# Side-chain substitutions in a minibinder against a flavodoxin-like protein

The starting design is a 66-residue minibinder that rests its β-strands and a helix against a flavodoxin-like domain-containing protein from a Clostridiales bacterium. All structures and binding effects described here are computed, and would have to be confirmed by experiment.

Target sequence: MKVIIVYYTFGGETRKEAKRLAAELGVGTTLYEVREKKERSVLGSLFKGCYQAMRRKSSDIRTVSVNLGDYDRIIIGAPIWAEHPAPAFNAIVDHLPAGKEVELYFCSGSSGSETSKQGTIEMIEKKGCKVVSYRDVLTGKGLVKEKRTF

Starting design: EERRYFRQRARLRRGGRLVTVTAYLNEEDPDFIIIESDDPDLDDLKDAVEEAFDDEPDVSFYFKRR

Structure prediction before any mutation:
């Protein structure tokens, strides 16, 4: 079974969970971090990002250099902004091939994603995929830009 | 005002102190965002927000002290 974890992170928490999952799943799990073409500030996330997430808009992401069709299981991770997945999540969904089992995890400070869950599952199902796992990972942190190492 | 809204809270480090900024968004007025903060330098926060969003002319803000 070939597994990929494809994720977007703003504060680093989504990457932290991706690494934890990869360690749990073992050798052969691919990690792929999606990046937006233009980096966001915390204030940019609070305004445009939350607005875009609420409206289910896709952000403009850098070229995805992996073929998701090569994997038997696709795990998608993203932060939650304004109770919705961040816009980069929607862009990842746009790249989904049909006929795949998809696992979802979302990082938020405390609110989770329950109000948007059904709509998110429907987006995945419209791509011809099946959501086989859905998790809210509550970090206890608000929207915080990832700190620099040092 | 007691309108229904989605909210997002963030923590920012400004001048050696940690401040809270909360954005309130609602479907009735999607281009209008209320910003609430405990930052004692609210004018400086306003300048930073306006500079960060100078390419979004349709979005307007209301800043309030917590």

On the binder's first strand, F6 lies against target M54, A82, E83 and H84, and Q8 against target L46, C50 and L143. Binder A10 and L12 continue along the target's helical surface at L46, V42 and L43. From the second and third strands, binder L25 meets target C50 and Y51, and binder I35 meets target F47. The binder's helix sets V49 against target L43 and F53 against target F47 and K48, the last also touched by binder loop residue E56.

Each trial modifies the running best and is compared with it. Substitutions are always in the binder.

## Trial 1: I35V/F53L

I35, on the third strand, and F53, on the helix, both touch target F47, and F53 also reaches target K48. With both shortened, the modelled interface improves, and I35V/F53L becomes the running best.

V35 and L53 both stay on F47. The pose shifts, bringing binder F6, A52 and D55 against target T115, L43 and K48, respectively. Less bulk around the F47 ring may let the binder settle closer, though neither substitution can be credited separately.

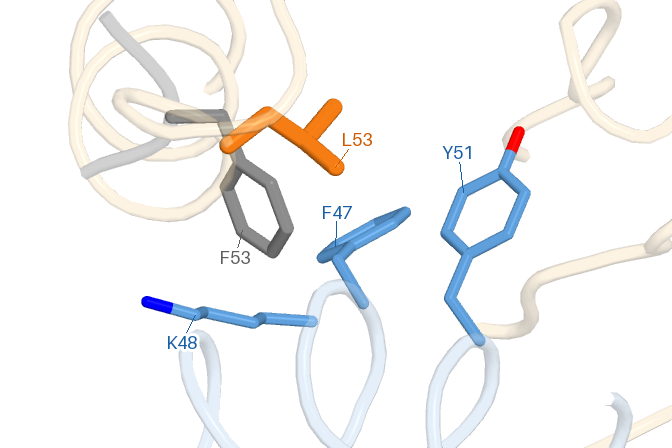
F53L near target F47, K48 and Y51, with the old binder laid onto the new pose; in close-ups the old side chain is gray, the new one orange and target residues blue. Dashes in these pictures mark polar contacts in a single prediction; the discussion ignores those that don't recur across predictions.

## Trial 2: R3K

Loop residue R3 forms a salt bridge with target E83. R3K leaves predicted binding essentially unchanged and is not kept. The lysine finds no lasting partner, which suggests that this bridge near the chain end contributes little.

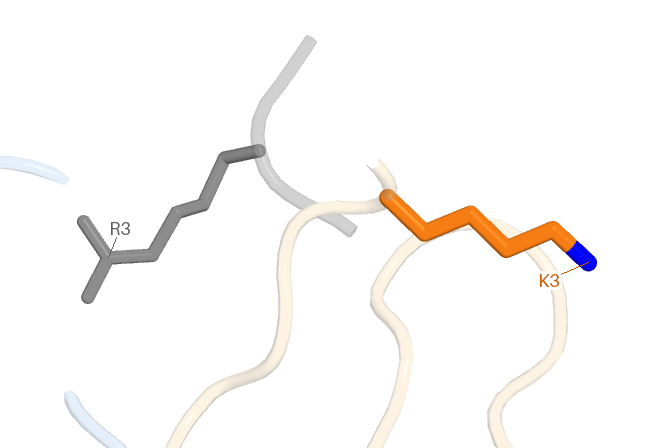
R3K, with the old binder laid onto the new pose and no target residue close enough to draw.

## Trial 3: Q8N

Q8 lies against target L46, C50 and L143 and hydrogen-bonds to the backbone of target A82. Shortened by one methylene, the variant is expected to be a weaker binder.

N8 keeps the hydrogen bond and C50 but loses L46 and L143. Further along the strand, binder A10 and L12 lose contacts, and binder R11 loses its backbone hydrogen bond to target L143. Gains at binder V21 and E56 do not compensate. Glutamine's length probably lets it pack and hydrogen-bond at once.

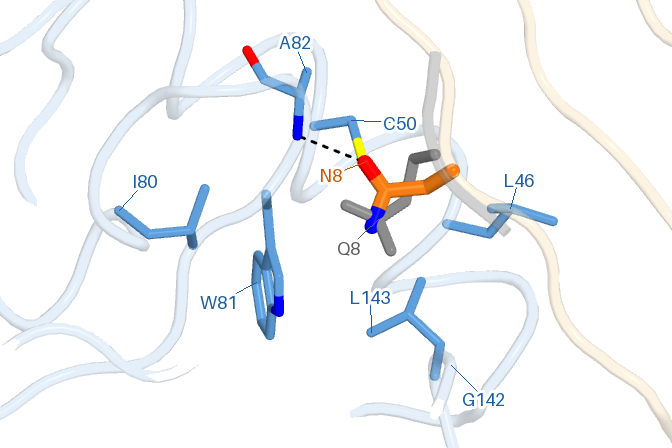
Q8N among target L46, C50, A82 and L143.

## Trial 4: L25I

L25, on the second strand, now touches target C50 and M54. Its isomer is predicted to bind about as tightly and is not adopted. I25 keeps both partners, so this patch seems to accept either branching pattern, although binder D55 slips off target K48.

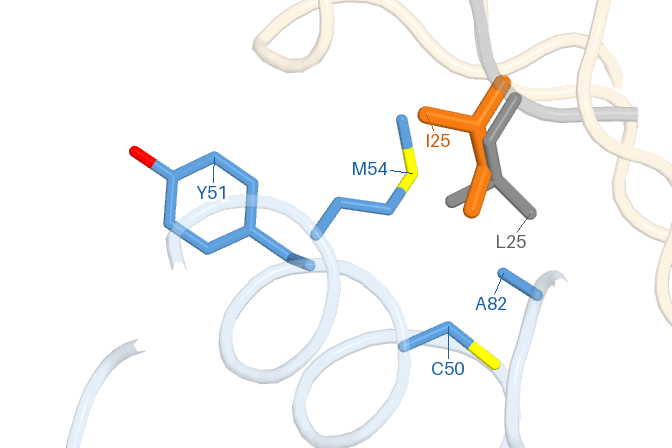
L25I beside target C50, Y51, M54 and A82.

## Trial 5: F6M/L25I

The same change at L25 is paired with methionine in place of F6, whose ring covers target M54, A82, E83, H84 and T115. Predicted binding hardly moves, and the running best stands.

M6 gives up A82 and T115, and I25 gives up C50. Elsewhere gains and losses may cancel: binder V21 reaches target F47, for example, as binder A23 leaves it.

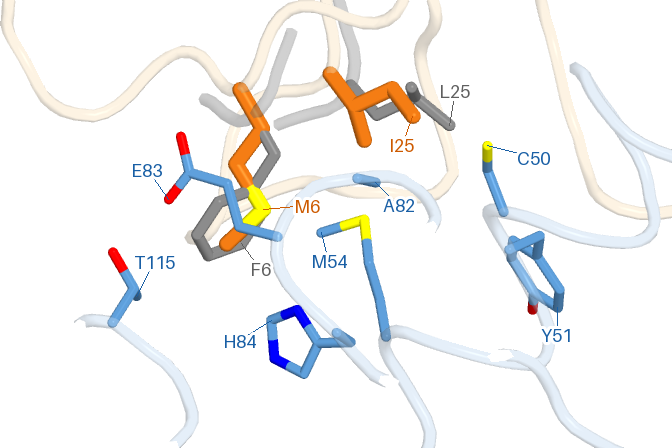
F6M/L25I with target C50, M54, A82, E83 and H84.

## Trial 6: F6Y

F6Y adds a hydroxyl to the ring lying over target M54 and A82 to H84. The modelled interface neither improves nor deteriorates, so phenylalanine stays. Y6 keeps the same neighbours, and binder R4 gains a salt bridge to target E83 and a hydrogen bond to target T115. Such exposed polar contacts may barely repay the water they displace.

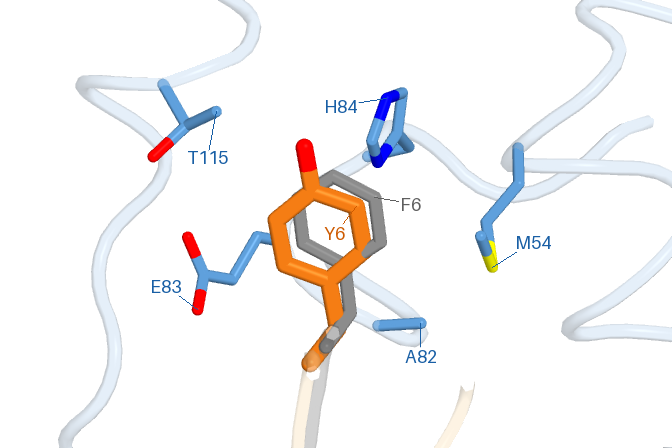
F6Y against target M54, A82, E83, H84 and T115.

## Trial 7: F6I/A10V

Two first-strand residues become β-branched: F6, at the target loop around E83, and A10, which touches target L46 and L143. The variant is predicted to bind far more tightly, and both substitutions are carried forward.

I6 touches only A82 and E83, while V10 adds target V42. Binder R4 pairs with target E83 and binder V21 meets target L43 and F47, although binder R9 and R11 lose their backbone hydrogen bonds to L143. Both new residues suit a β-strand, and valine may fill space that alanine left empty, but their individual shares are unknown.

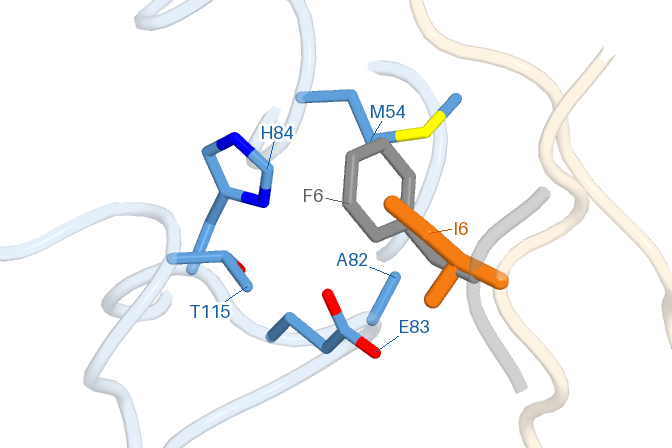
F6I near target M54, A82, E83 and H84.

## Trial 8: R4E/V21A

R4 forms the salt bridge with target E83, and V21, on the second strand, contacts target L43, L46 and F47. Reversing the charge of one and trimming the other is predicted to destabilize the complex severely.

A21 has no persistent contact and E4 moves to target K145. The pose shifts, with binder E2 and R3 engaging target K147 and R148, while binder Q8 loses its hydrogen bond to target A82. Charge repulsion, lost nonpolar packing or both could be responsible.

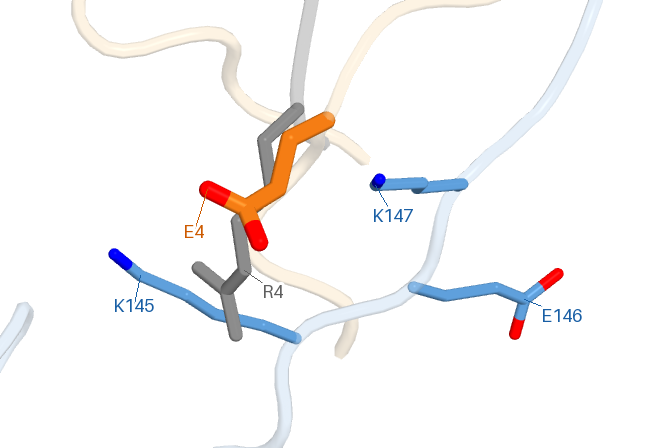
R4E near target K145, E146 and K147, with the old binder laid onto the new pose.

## Trial 9: P30K/D31M

Loop residue P30 rests on target Y51 and R55, and D31 hydrogen-bonds to the former and forms a salt bridge with the latter. With both replaced, predicted binding is much weaker.

No reliable pose emerges, so new contacts cannot be assigned. Methionine cannot reproduce aspartate's polar bonds, and lysine would put a positive charge near R55 while removing proline's rigidity.

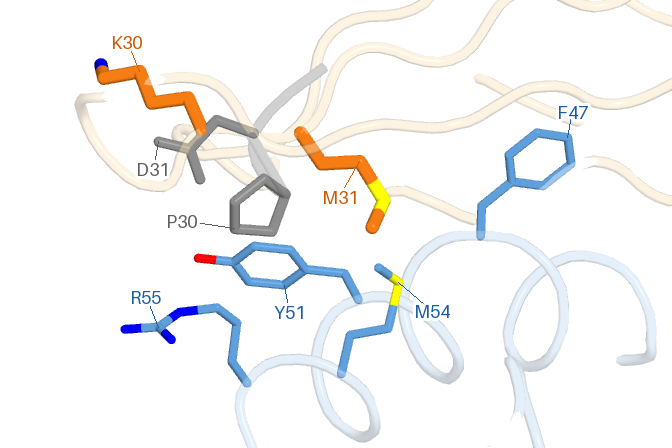
P30K/D31M with target F47, Y51, M54 and R55.

## Trial 10: V49I

V49, on the helix, now touches target F47. One extra carbon is predicted to stabilize the complex, and V49I joins the running best. I49 remains on F47, and binder L53 gains contact with target K48. Isoleucine plausibly fits the ring more snugly, and it also suits a helix better than valine does.

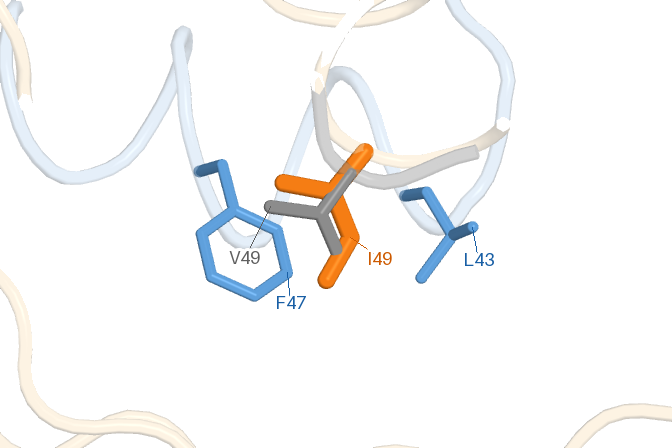
V49I beside target L43 and F47.

## Trial 11: I6M/Q8A

I6 touches target A82 and E83, while Q8 spans target L46, C50 and L143 and bonds to the A82 backbone. The double variant is expected to be a much weaker binder.

M6 adds target M54 and H84, but A8 only grazes L46 and C50 and has no side-chain hydrogen bond. Since methionine was tolerated at position 6 in trial 5 and shortening Q8 was costly in trial 3, Q8A is the likelier cause, although it is not isolated here.

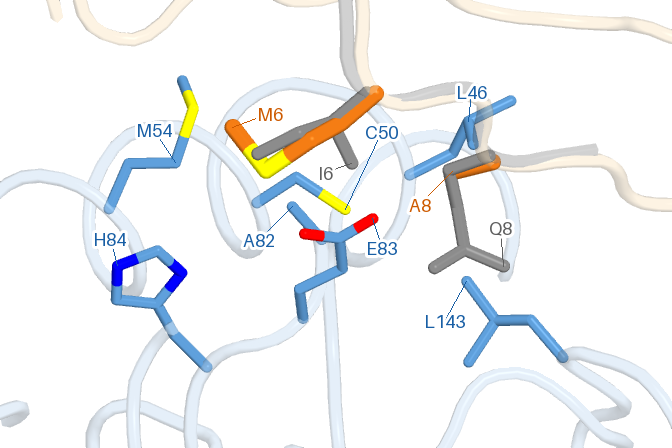
I6M/Q8A among target L46, C50, M54, A82, E83 and L143.

## Trial 12: E27D

Loop residue E27 lies against target M54 and H84 and hydrogen-bonds to the histidine. E27D makes no clear difference to predicted binding and is set aside. D27 keeps both neighbours without the hydrogen bond, which therefore seems dispensable. Binder Q8 and L25 also lose target C50 at no evident cost.

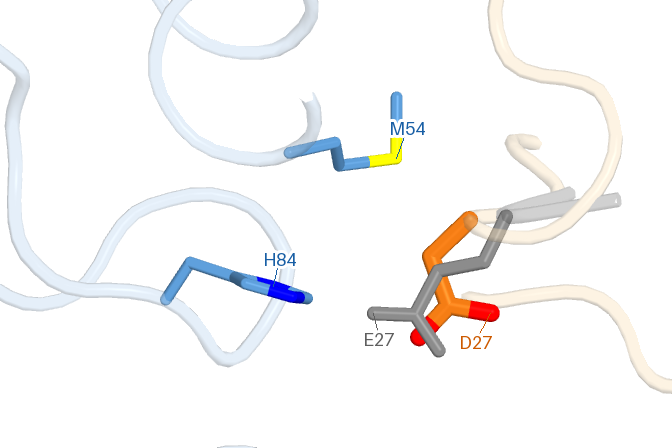
E27D next to target M54 and H84.

## Trial 13: A48S

A48, on the helix, only brushes target L43. With serine there, the modelled interface is much the same, and alanine is retained. S48 is equally marginal, probably too far out for its hydroxyl to matter.

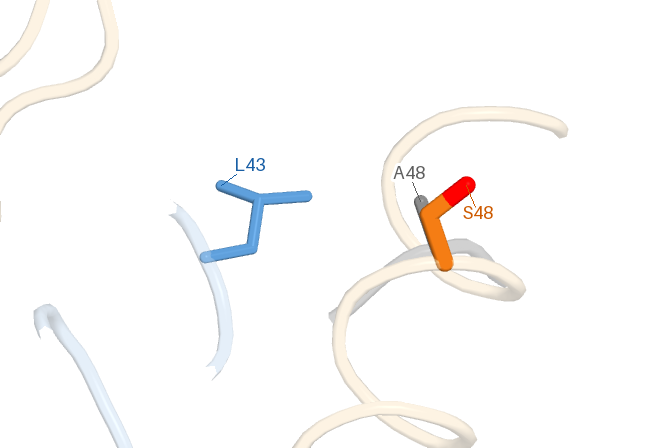
A48S near target L43.

## Trial 14: A23L/E56Q

A23, on the second strand, faces target L46 and F47. Loop residue E56 touches target K48 and Y51 and forms a salt bridge with target K57. The modelled interface deteriorates sharply when both are changed.

L23 additionally reaches target C50, but Q56 retains only K48. Binder R4, V10 and V21 lose target E83, V42 and L43, respectively. Leucine may prop the sheet away from the target, and neutralizing E56 may weaken attraction to the lysines; the trial cannot separate these effects.

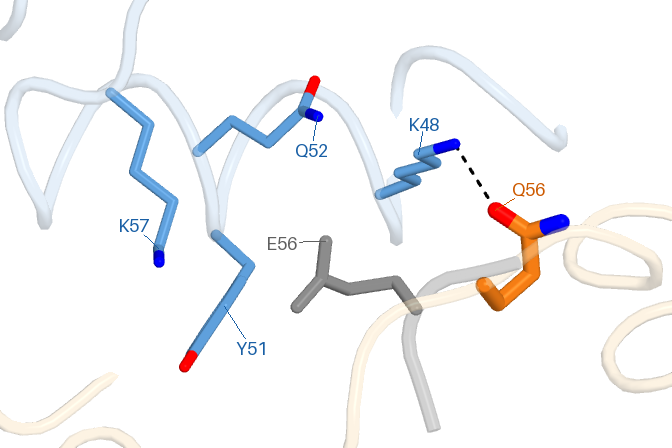
E56Q with target K48, Y51, Q52 and K57.

## Trial 15: L25M/D58Y

L25 contacts target C50 and M54, whereas loop residue D58 scarcely meets target Y51. This pair is predicted to bind more weakly.

M25 extends to target A82, Y58 finds no stable partner, and binder E27 loses target M54. The contacts offer no clear explanation, though methionine's flexibility or the loss of negative charge near a basic surface could contribute.

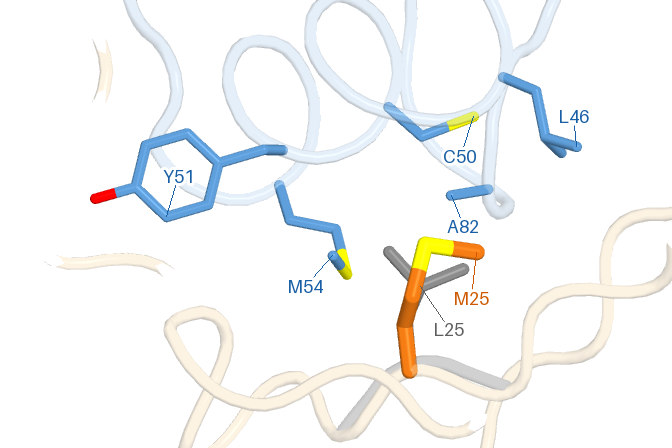
L25M among target L46, C50, Y51, M54 and A82.

## Trial 16: P30I

P30, against target Y51 and R55, is now replaced alone. Predicted binding is far weaker, and the binder cannot be placed with confidence. Since isoleucine is also nonpolar, proline probably contributes through its shape and backbone constraint, perhaps positioning binder D31. That reading also fits trial 9.

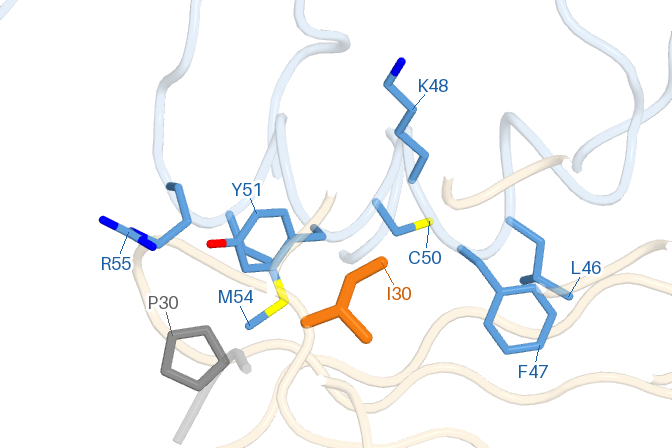
P30I near target Y51, M54 and R55, with the variant laid onto the earlier design's pose.

## Trial 17: Q8P/V59I

Q8 links target L46, C50 and L143 with the A82 backbone, and loop residue V59 touches target Y51. Together, the substitutions are predicted to destabilize the complex greatly.

The model yields no dependable pose. Proline removes the glutamine's amide and tends to disrupt strands, making Q8P the more plausible cause, but the effect of V59I alone is unknown.

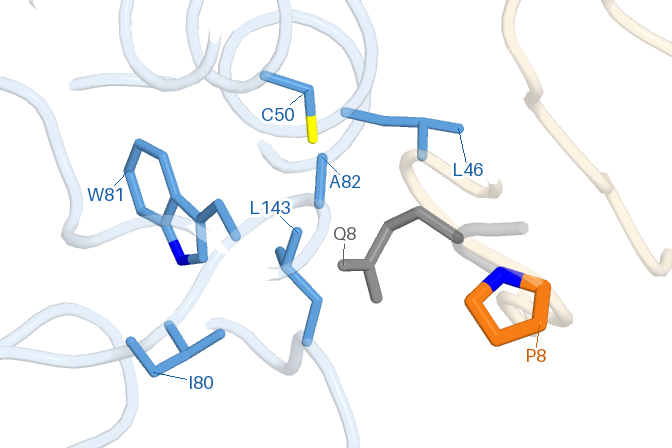
Q8P near target L46, C50, A82 and L143, with the variant laid onto the earlier design's pose.

## Trial 18: V21E

V21 sits among target L43, L46 and F47. With glutamate there, the design is predicted to bind far more weakly, and its placement becomes uncertain. Burying a carboxylate in this nonpolar patch would be costly. Together with trial 8, this suggests that the position needs some hydrophobic bulk.

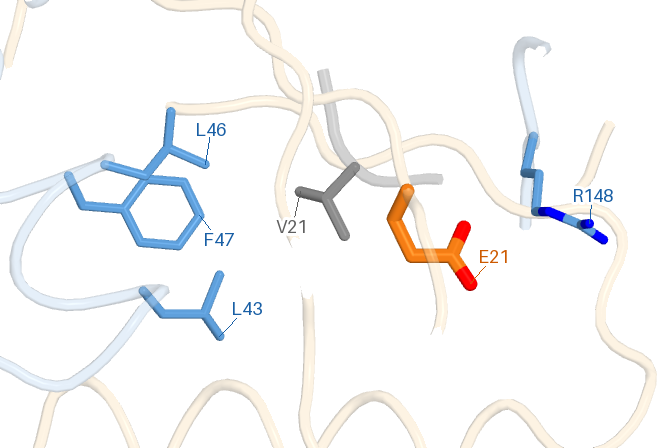
V21E with target L43, L46, F47 and R148.

## Trial 19: A52I

A52, on the helix, touches target L43. With isoleucine, predicted binding is stronger, and the substitution is kept. I52 retains L43 and extends over target G44. Glycine's lack of a side chain leaves a hollow on the target helix, which the larger residue probably fills.

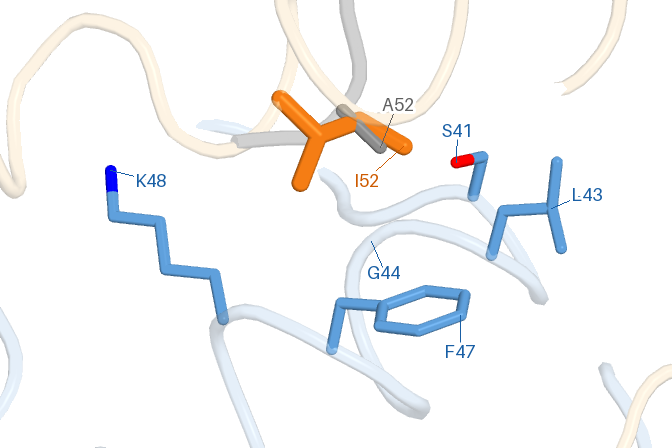
A52I beside target S41, L43, G44, F47 and K48.

## What the predictions favor

The best design overall is F6I/A10V/I35V/V49I/A52I/F53L. It has a confidently modelled interface and is expected to be a much stronger binder than the starting design.

Final design: EERRYIRQRVRLRRGGRLVTVTAYLNEEDPDFIIVESDDPDLDDLKDAIEEILDDEPDVSFYFKRR

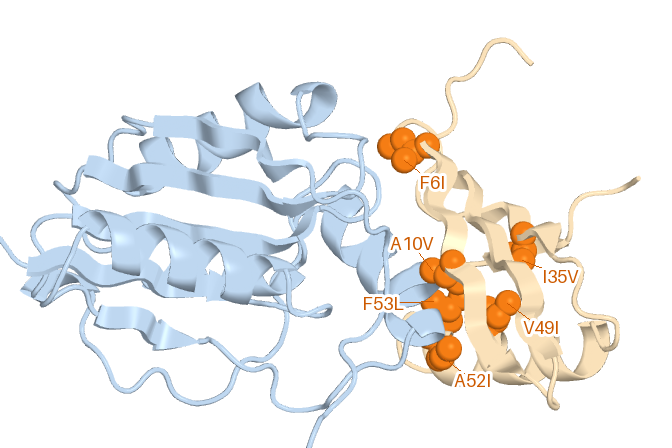
The final complex, with the target pale blue, the binder pale orange and side chains that differ from the start as orange spheres.

The predictions favor closely fitted aliphatic side chains around target V42, L43, L46 and F47. On the binder's strands these are V10, V21 and V35, with a small A23; on its helix they are I49, I52 and L53. Binder I6 and L25 cover target M54 and its surroundings, and both positions tolerate some variation. The gains at positions 6, 10, 35 and 53 are supported only in pairs.

Among polar contacts, the models favor glutamine at binder position 8, long enough to pack on target L46 and L143 while bonding to the A82 backbone. They favor proline at position 30, beside target R55. Binder D31, opposite target Y51 and R55, and E56, opposite target K48 and K57, appear worth keeping acidic, and binder R4 basic near target E83, although none was changed alone.

The changes to avoid, on these predictions, are shortening Q8, replacing P30 and putting a negative charge at position 21. Trimming V21 or enlarging A23 also looks risky, while conservative changes at binder positions 3, 27 and 48 offer little.